The target is a putative RNA-binding protein from Gemmatimonadota, associated with RNases of the E/G family. The binding site combines a stretch of β-strands with neighboring loops, and the binder is a nanobody, numbered sequentially along its chain rather than by an antibody scheme. All structures and effects on binding are computational predictions that have not been tested experimentally.

Target sequence: MAEPSYAAGETIEIHYLRPPDRVTVFRQRVVDDNETVVVTYLPSAELRKPVMAGGRVVLEPGAPVVWFSYRGETWHDVGRFHLADGTFTGIYANVLTPVRMRGARWDTTDLFLDVWMGADGRVELLDRDEFDAAVAKGVVSAADAERAFTEAERLIQGARQGAWPPAHVAEWTLERVREVAGAAG

Starting nanobody: EVQLLESGGGLVQPGGSLRLSCAASGFTVSDYPMSWVRQAPGKGPEWVSGIMKGTLALYYARSVEGRFTISRDNSKNTLYLQMNSLRAEDTAVYYCAKYRKESGGEGSLNFEHRGQGTLVTVSS

A model of the two together, with the target as the first chain:
Amino acid sequence: MAEPSYAAGETIEIHYLRPPDRVTVFRQRVVDDNETVVVTYLPSAELRKPVMAGGRVVLEPGAPVVWFSYRGETWHDVGRFHLADGTFTGIYANVLTPVRMRGARWDTTDLFLDVWMGADGRVELLDRDEFDAAVAKGVVSAADAERAFTEAERLIQGARQGAWPPAHVAEWTLERVREVAGAAG
Amino acid sequence: EVQLLESGGGLVQPGGSLRLSCAASGFTVSDYPMSWVRQAPGKGPEWVSGIMKGTLALYYARSVEGRFTISRDNSKNTLYLQMNSLRAEDTAVYYCAKYRKESGGEGSLNFEHRGQGTLVTVSS
Repeated sequence: MAEPSYAAGETIEIHYLRPPDRVTVFRQRVVDDNETVVVTYLPSAELRKPVMAGGRVVLEPGAPVVWFSYRGETWHDVGRFHLADGTFTGIYANVLTPVRMRGARWDTTDLFLDVWMGADGRVELLDRDEFDAAVAKGVVSAADAERAFTEAERLIQGARQGAWPPAHVAEWTLERVREVAGAAG
Repeated sequence: EVQLLESGGGLVQPGGSLRLSCAASGFTVSDYPMSWVRQAPGKGPEWVSGIMKGTLALYYARSVEGRFTISRDNSKNTLYLQMNSLRAEDTAVYYCAKYRKESGGEGSLNFEHRGQGTLVTVSS
């Protein structure tokens, strides 16, 4: 079972491999930890340009993000995206290998596909062209590619049926996260 | 005038450690994307690690991740590369590189300035 537990206010580093050869290390602060999910806070997104989905800006440089990383065999994470002023825009899921949480060091591999569900309820698969290119180049194994595509399809169908994202994603609003982050230090 | 002065290179045995420093002048290090780039004898340049204006995301080539750590001391206007578990293939001249503000830096060799470099030799 069940724990490692992370305390609110604790800093973790997510080592995010983008195949074939780039690792990005993101430092984030833990807000909450339960048996299934660890909620972390990224107060300011370091972007060169805004993230676009559905023809709209969905994440601005400097905007806060609330991230949800899952234990077990979950092949995605979830982010609550905002504009720089804190306005919620939607839910962004990266398709990735299950996050390995080893103390303050977390490891995962980006599998290129992303699923977007806007605040208006619209659902899109993103970055399929990058995914296809990565598969064609052999930098993503056939097994991982199949699993990634299956995961993305499950999320899309879940979103269309009202079964995804889980209730905790809606419950951990930016306001609540900032209260916990401020109280923890 | 932008100047970048790398130091801290030397001869070290496999498995050893070195800390490289890059003293910057003519600009504020924290305002720009910065990186370490290396060039092994007879090879083209290879991007090693980068840091953006903020400190929340750090970037590494897969070959050095877990062994090298990039950092910055804004009070000294200095960029660092801590290199642990050194291997023979890490032998190279290491350069500190400054990018334009709008540039990426993560995995890019399109830097605006670099220093003269510091030699790291990893040999028995």

At the start, the nanobody's CDR2 and adjoining framework pair with the target much as neighboring β-strands do: Leu56, Leu58, Tyr60 and Arg62 form backbone hydrogen bonds with target Arg27, Val25, Val23 and Asp21, respectively. CDR2 also meets target Glu46, while CDR3 reaches target Arg22 and Arg48. Each step mutates the running best, initially this nanobody, and its mutations are carried forward only if the variant ranks higher.

The first step combines Thr55→Asn in CDR2 with Gly104→Gln in CDR3. Thr55 has a backbone hydrogen bond with target Glu46, and Gly104 grazes target Arg48. The variant ranks far lower than the start. It cannot be placed reliably on the target, so no contacts are available to explain the drop.

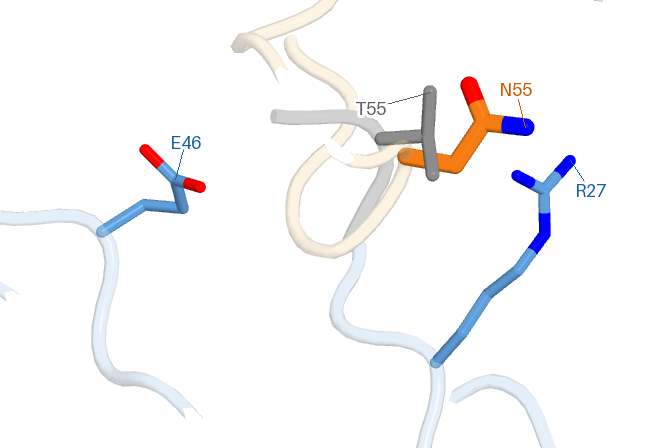
Thr55→Asn is shown near target Arg27 and Glu46, with the old side chain gray, the new one orange and target residues blue. Here and below, any dashes link polar atoms that lie close in one sampled model; the description keeps to bonds found in a majority of the models.

Next come Leu56→His and, in CDR3, Gly107→Arg. Leu56 rests against target Leu42 and Pro43, while Gly107 brushes target Arg22. The pair is predicted to impair binding severely, and no dependable complex emerges. Histidine may be too polar for the hydrophobic patch, or the added arginine may repel the target's.

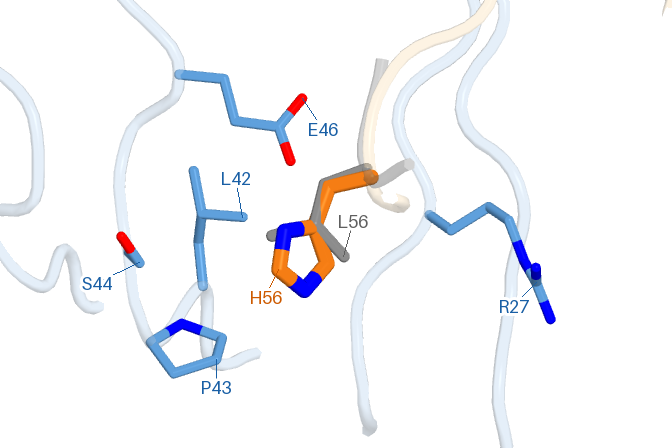
Leu56→His is shown with target Arg27, Leu42, Pro43 and Glu46.

Gly54→Tyr and Ala57→Lys both alter CDR2, where Gly54 lightly contacts target Glu46 and Ala57 sits against target Phe26. This variant underperforms badly in silico. Its placement is uncertain, but two large side chains could plausibly crowd a closely fitting loop.

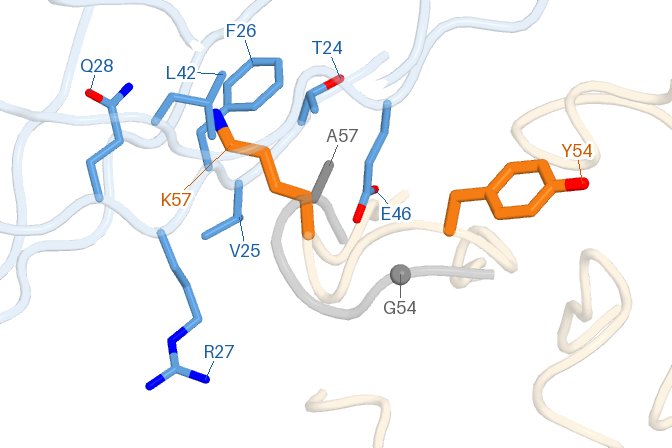
Gly54→Tyr and Ala57→Lys are overlaid on the earlier pose, near target Phe26 and Glu46.

The following step pairs Ala57→Thr with Glu102→Gly in CDR3. Besides touching target Phe26, Ala57 has a backbone hydrogen bond with target Glu46; Glu102 only skims target Arg48. The variant ranks far higher and becomes the running best. Thr57 keeps alanine's contacts and adds packing against target Glu46, while Gly102 stays peripheral. Threonine may fill the space better, although removing the glutamate could also contribute.

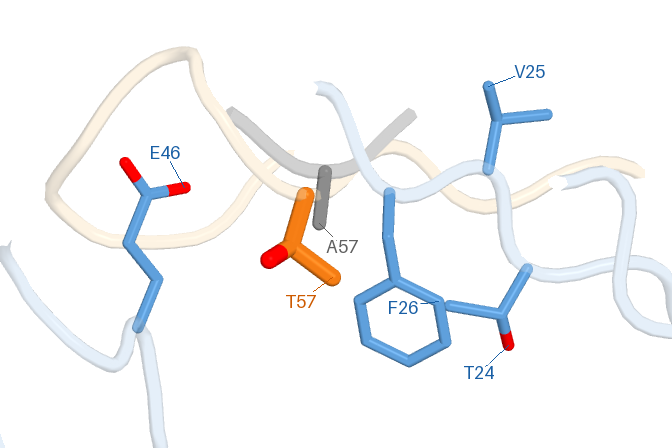
Ala57→Thr is shown beside target Phe26 and Glu46.

On this new background, Gly54→Arg and Thr57→Lys replace the glycine near target Glu46 and the threonine lying against target Phe26 and Glu46. A large impairment of binding is predicted, with no trustworthy bound arrangement. Positive charges might seem suited to a nearby glutamate, but the length of these side chains probably outweighs any attraction.

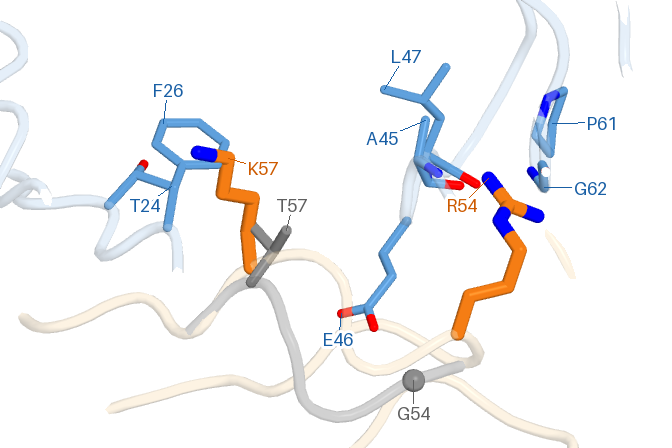
Gly54→Arg and Thr57→Lys are overlaid on the earlier pose, near target Phe26 and Glu46.

Leu58→Ile is then tried with Glu106→Pro. Leu58 pairs with the backbone of target Val25; Glu106, in CDR3, makes a backbone hydrogen bond with target Arg22 and a salt bridge with target Arg48. The ranking is essentially unchanged, so the running best stays. Ile58 preserves the pairing. Pro106 trades glutamate's contacts for a backbone hydrogen bond with target Arg48, and binder Met52 settles against target Glu46, which may offset the loss.

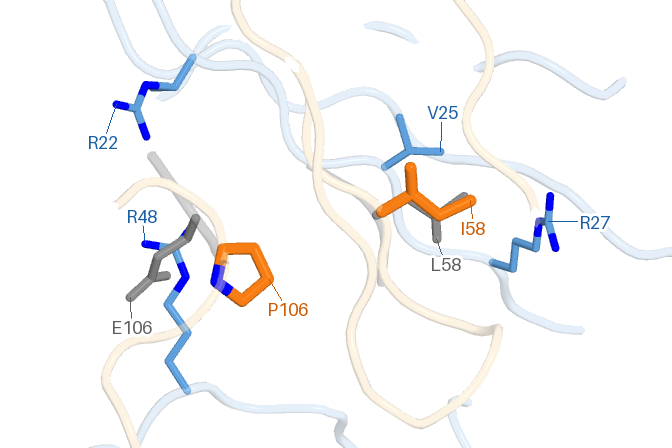
Leu58→Ile and Glu106→Pro are shown with target Arg22, Val25 and Arg48.

Gly104→Ala and Gly107→Ala add methyl groups to glycines that skirt target Arg48 and Arg22, respectively. The result underperforms in silico. Ala104 now leans on target Arg48, but binder Glu106 loses its bonds to both arginines. The glycines may allow a CDR3 shape that positions this acidic residue.

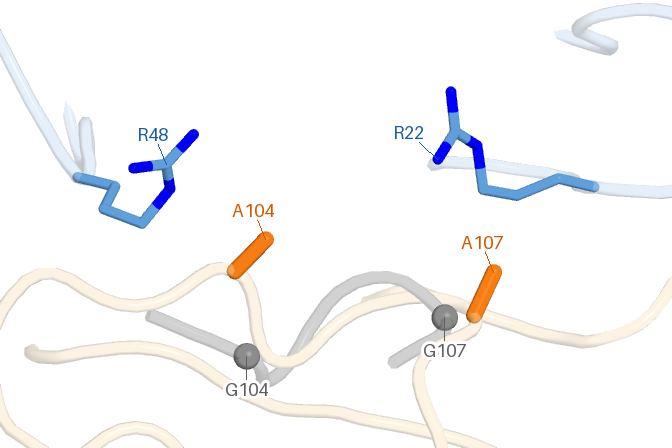
Gly104→Ala and Gly107→Ala are shown near target Arg22 and Arg48.

Leu56→Val shortens the side chain that, in the running best, touches target Leu42, Pro43 and Glu46, while Ser103→Pro changes a CDR3 residue at the fringe of target Arg48. The variant ranks lower. Val56 keeps the backbone bonds but no longer reaches target Leu42 or Pro43. That lost hydrophobic contact, or a stiffer CDR3, seems to outweigh a new hydrogen bond from binder Thr57 to target Glu46.

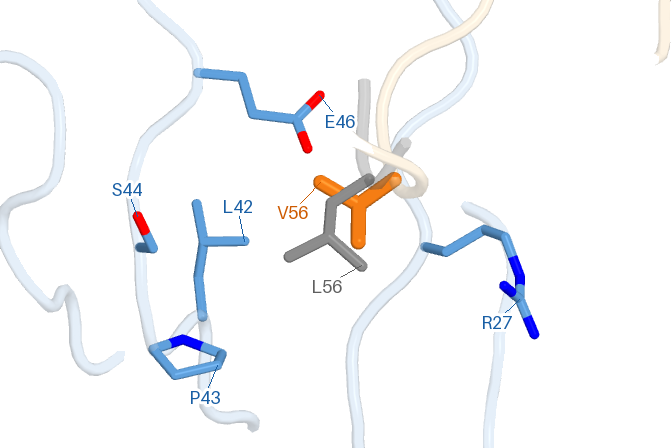
Leu56→Val is shown with target Leu42, Pro43 and Glu46.

Thr57→Ile and Leu58→Ile change neighbors, the first lying against target Phe26 and Glu46 and the second paired with target Val25. The design ranks about level with the running best and is not kept. Those contacts persist, and binder Glu106 gains packing with target Arg48, but binder positions 55 to 57 lose their backbone bonds with target Glu46. Nonpolar contact may be compensating for lost hydrogen bonding.

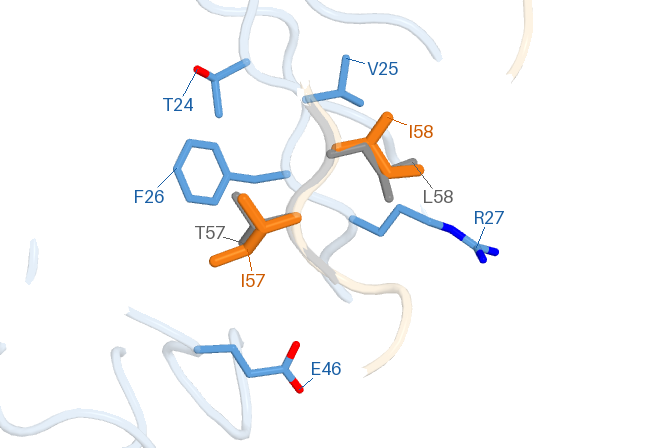
Thr57→Ile and Leu58→Ile are shown beside target Val25, Phe26 and Glu46.

Leu56→Asp and Tyr59→Lys introduce charges into CDR2, where leucine covers target Leu42 and Pro43 and tyrosine rests on target Thr24. Together they are predicted to impair binding greatly. Lys59 still meets the threonine, but Asp56 gives up the hydrophobic contacts and sits near the like charge of target Glu46, a likely source of repulsion. Binder Met52 loses contact with target Arg48, and binder Glu106 loses its bonds to both arginines.

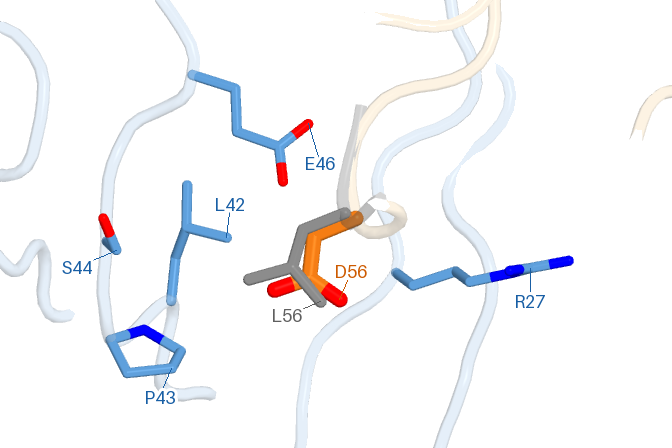
Leu56→Asp is shown with target Leu42, Pro43 and Glu46.

Leu56→Phe enlarges the side chain on target Leu42, Pro43 and Glu46, and Gly104→Pro replaces a flexible residue at the edge of target Arg48. The pair ranks lower. Phe56 retains all of leucine's contacts, Pro104 presses against target Arg48, and binder Thr57 gains a hydrogen bond to target Glu46. However, binder Glu106 loses its backbone bond with target Arg22. Proline may distort CDR3, so the aromatic ring is not necessarily at fault.

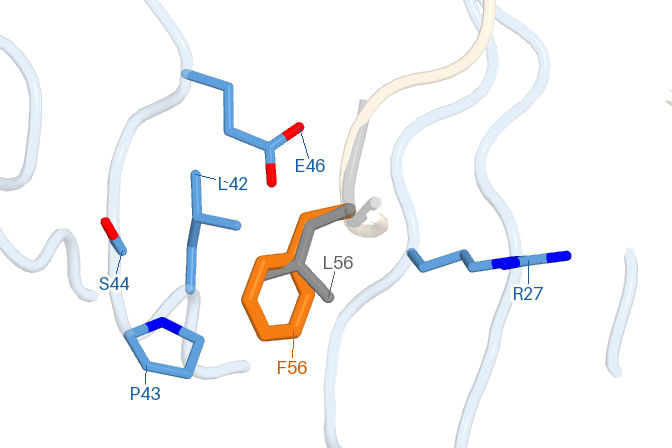
Leu56→Phe is shown with target Arg27, Leu42, Pro43 and Glu46.

Thr57→Ala restores the original residue beside target Phe26 and Glu46, and Leu58→His changes the backbone partner of target Val25. The variant ranks far lower and has no reliable bound position. This fits a preference for more than a methyl group at binder position 57, though histidine may also disturb the strand pairing.

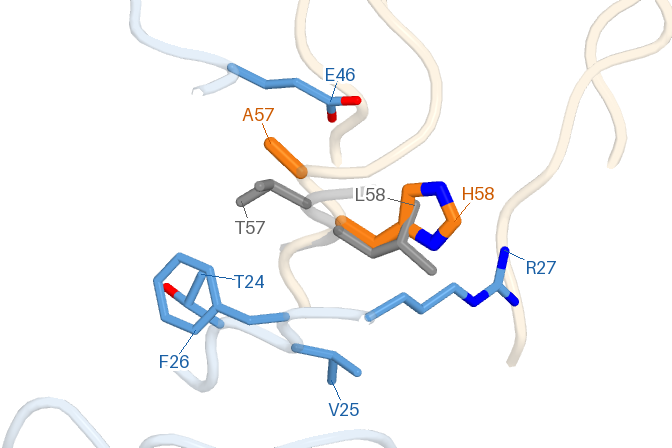
Thr57→Ala and Leu58→His are overlaid on the earlier pose, near target Val25, Phe26 and Glu46.

Leu56→Asn comes with Ser103→Asp. The leucine pairs with target Arg27 and touches target Leu42 and Pro43; the serine hardly reaches target Arg48. In silico, the combination underperforms. Asn56 and binder Thr57 gain hydrogen bonds to target Glu46, but leucine's backbone pairing and its hold on the hydrophobic patch disappear, while Asp103 remains marginal. The polar bonds appear to be an inadequate replacement.

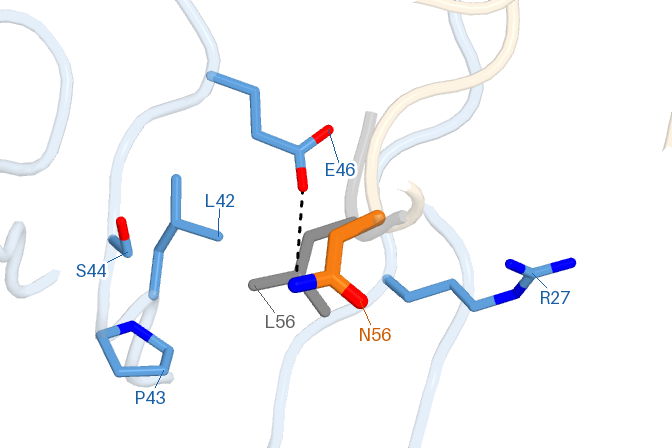
Leu56→Asn is shown with target Arg27, Leu42, Pro43 and Glu46.

Leu56→Ile reshapes the side chain on target Leu42 and Pro43, and Glu106→Leu replaces the acid bonded to target Arg22 and Arg48. This design ranks much lower. Ile56 touches target Arg27, Leu42 and Glu46 but misses Pro43, and binder Thr57 loses its packing against target Glu46. Leu106 makes neither of glutamate's bonds. Altered branching and uncompensated polar losses could both matter.

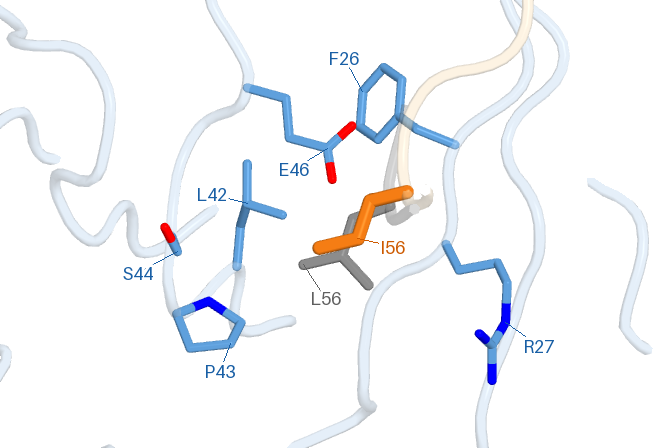
Leu56→Ile is shown with target Arg27, Leu42, Pro43 and Glu46.

Thr55→Trp and Glu106→Tyr bring in aromatic rings. In the running best, Thr55 has backbone bonds with target Arg27 and Glu46, and Glu106 engages target Arg22 and Arg48. The mutations are predicted to impair binding sharply. Trp55 lies against target Arg27 instead of bonding to it, and Tyr106 offers only a hydrogen bond to target Arg48, which loses contact with binder Met52. Bulk at either position, or the missing charge, may be responsible.

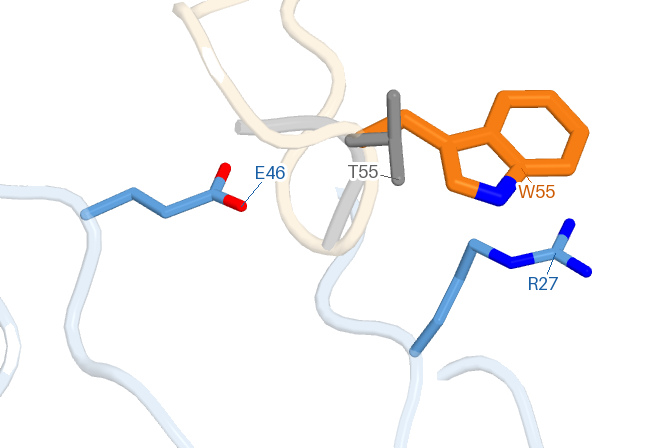
Thr55→Trp is shown beside target Arg27 and Glu46.

Ser103→Asp and Glu106→Asp alter the serine bordering target Arg48 and the glutamate that bonds to target Arg22 and Arg48. The variant outperforms the running best in silico and replaces it. Asp106 keeps the same bonds and Asp103 stays at the periphery, so the contacts do not explain the gain. Extra negative charge near the arginines, or a shorter and less mobile acid, might help.

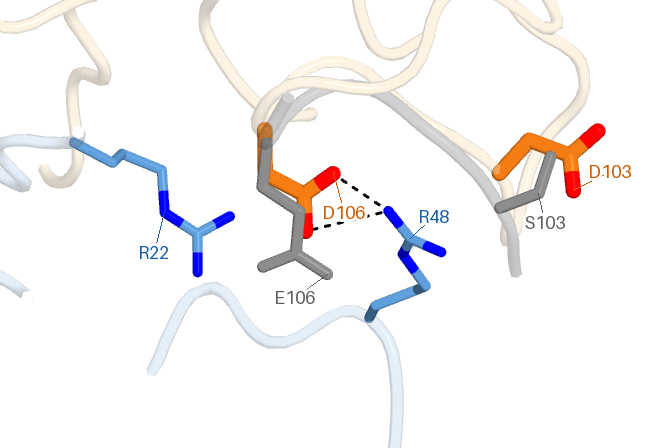
Ser103→Asp and Glu106→Asp are shown near target Arg22 and Arg48.

Thr55→Gly removes the side chain from a residue whose backbone bonds to target Arg27 and Glu46, while Asp106→Glu lengthens the acid engaging target Arg22 and Arg48. The ranking hardly moves, and neither mutation is kept. Gly55 retains both bonds, binder Gly54 and Thr57 add hydrogen bonds to target Glu46, and binder Leu58 settles onto target Val25. Meanwhile, Glu106 only grazes the two arginines, and binder Met52 leaves target Arg48. The gains and losses may cancel.

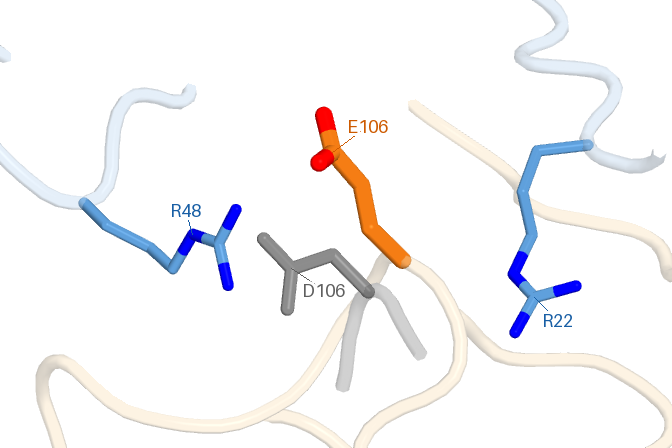
Asp106→Glu is shown near target Arg22 and Arg48.

Lys53→Pro is paired with Thr55→Gly, both in CDR2. Lys53 has no lasting contact with the target, while Thr55 bonds through its backbone to target Arg27 and Glu46. The pair is predicted to improve binding and is carried forward. Both new residues touch the target only lightly, but binder Gly54 and Thr57 again gain hydrogen bonds to target Glu46, and binder Leu58 rests against target Val25. Packing is lost between binder Met52 and target Arg48, and between binder Leu56 and target Glu46. Since the same new contacts appear in both Gly55 variants, glycine may let the loop reseat itself, with proline perhaps steadying the turn.

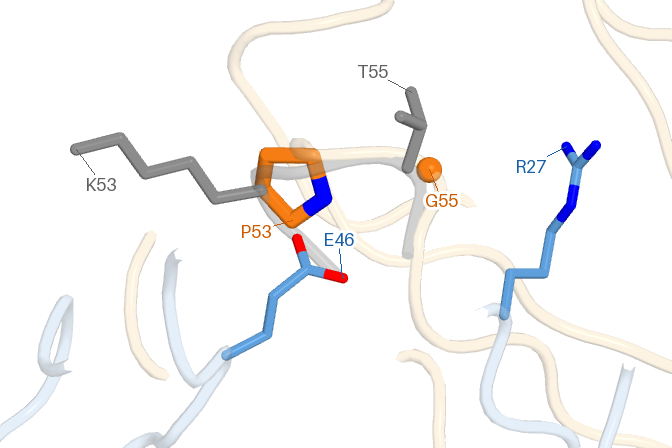
Lys53→Pro and Thr55→Gly are shown near target Arg27 and Glu46.

This last variant is the best overall. It carries Lys53→Pro, Thr55→Gly, Ala57→Thr, Glu102→Gly, Ser103→Asp and Glu106→Asp, ranks far higher than the start, and has a confidently predicted interface.

Final nanobody: EVQLLESGGGLVQPGGSLRLSCAASGFTVSDYPMSWVRQAPGKGPEWVSGIMPGGLTLYYARSVEGRFTISRDNSKNTLYLQMNSLRAEDTAVYYCAKYRKGDGGDGSLNFEHRGQGTLVTVSS

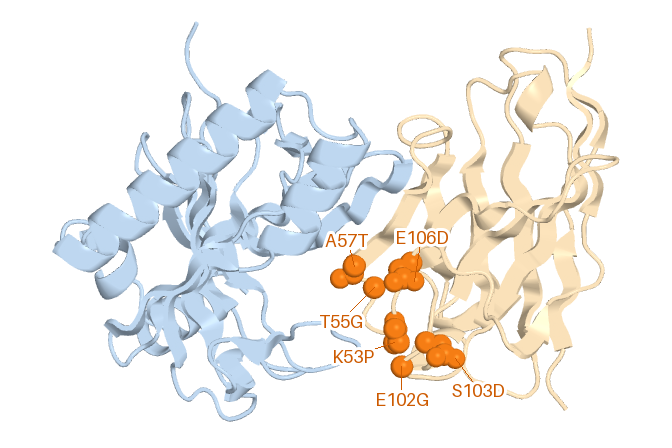
The whole final complex is shown with the target pale blue, the binder pale orange and the side chains that differ from the start as orange spheres.

The predictions favor a binder that pairs its backbone with the target's strand through Leu56, Leu58, Tyr60 and Arg62. Binder Tyr59 covers target Thr24, and binder Glu65 bonds to target His15 and Arg105, although the framework positions are never varied. Because mutations always come in pairs, the preference at any single position is an inference.

In CDR2, the favored pattern is leucine at 56 against target Leu42, a compact branched residue at 57 against target Phe26, and an aliphatic residue at 58. Isoleucine appears tolerated at the latter two, while threonine at 57 can also hydrogen-bond to target Glu46 through its side chain. Proline at 53 and glycines at 54 and 55 seem to suit the turn beside that glutamate. In CDR3, the predictions favor aspartates at 103 and 106, the latter bridging to target Arg22 and Arg48, with glycines at 102, 104 and 107. They argue against bulky residues at binder positions 54 and 55, polar or charged replacements for Leu56, lysine at 57, and large uncharged side chains at 106.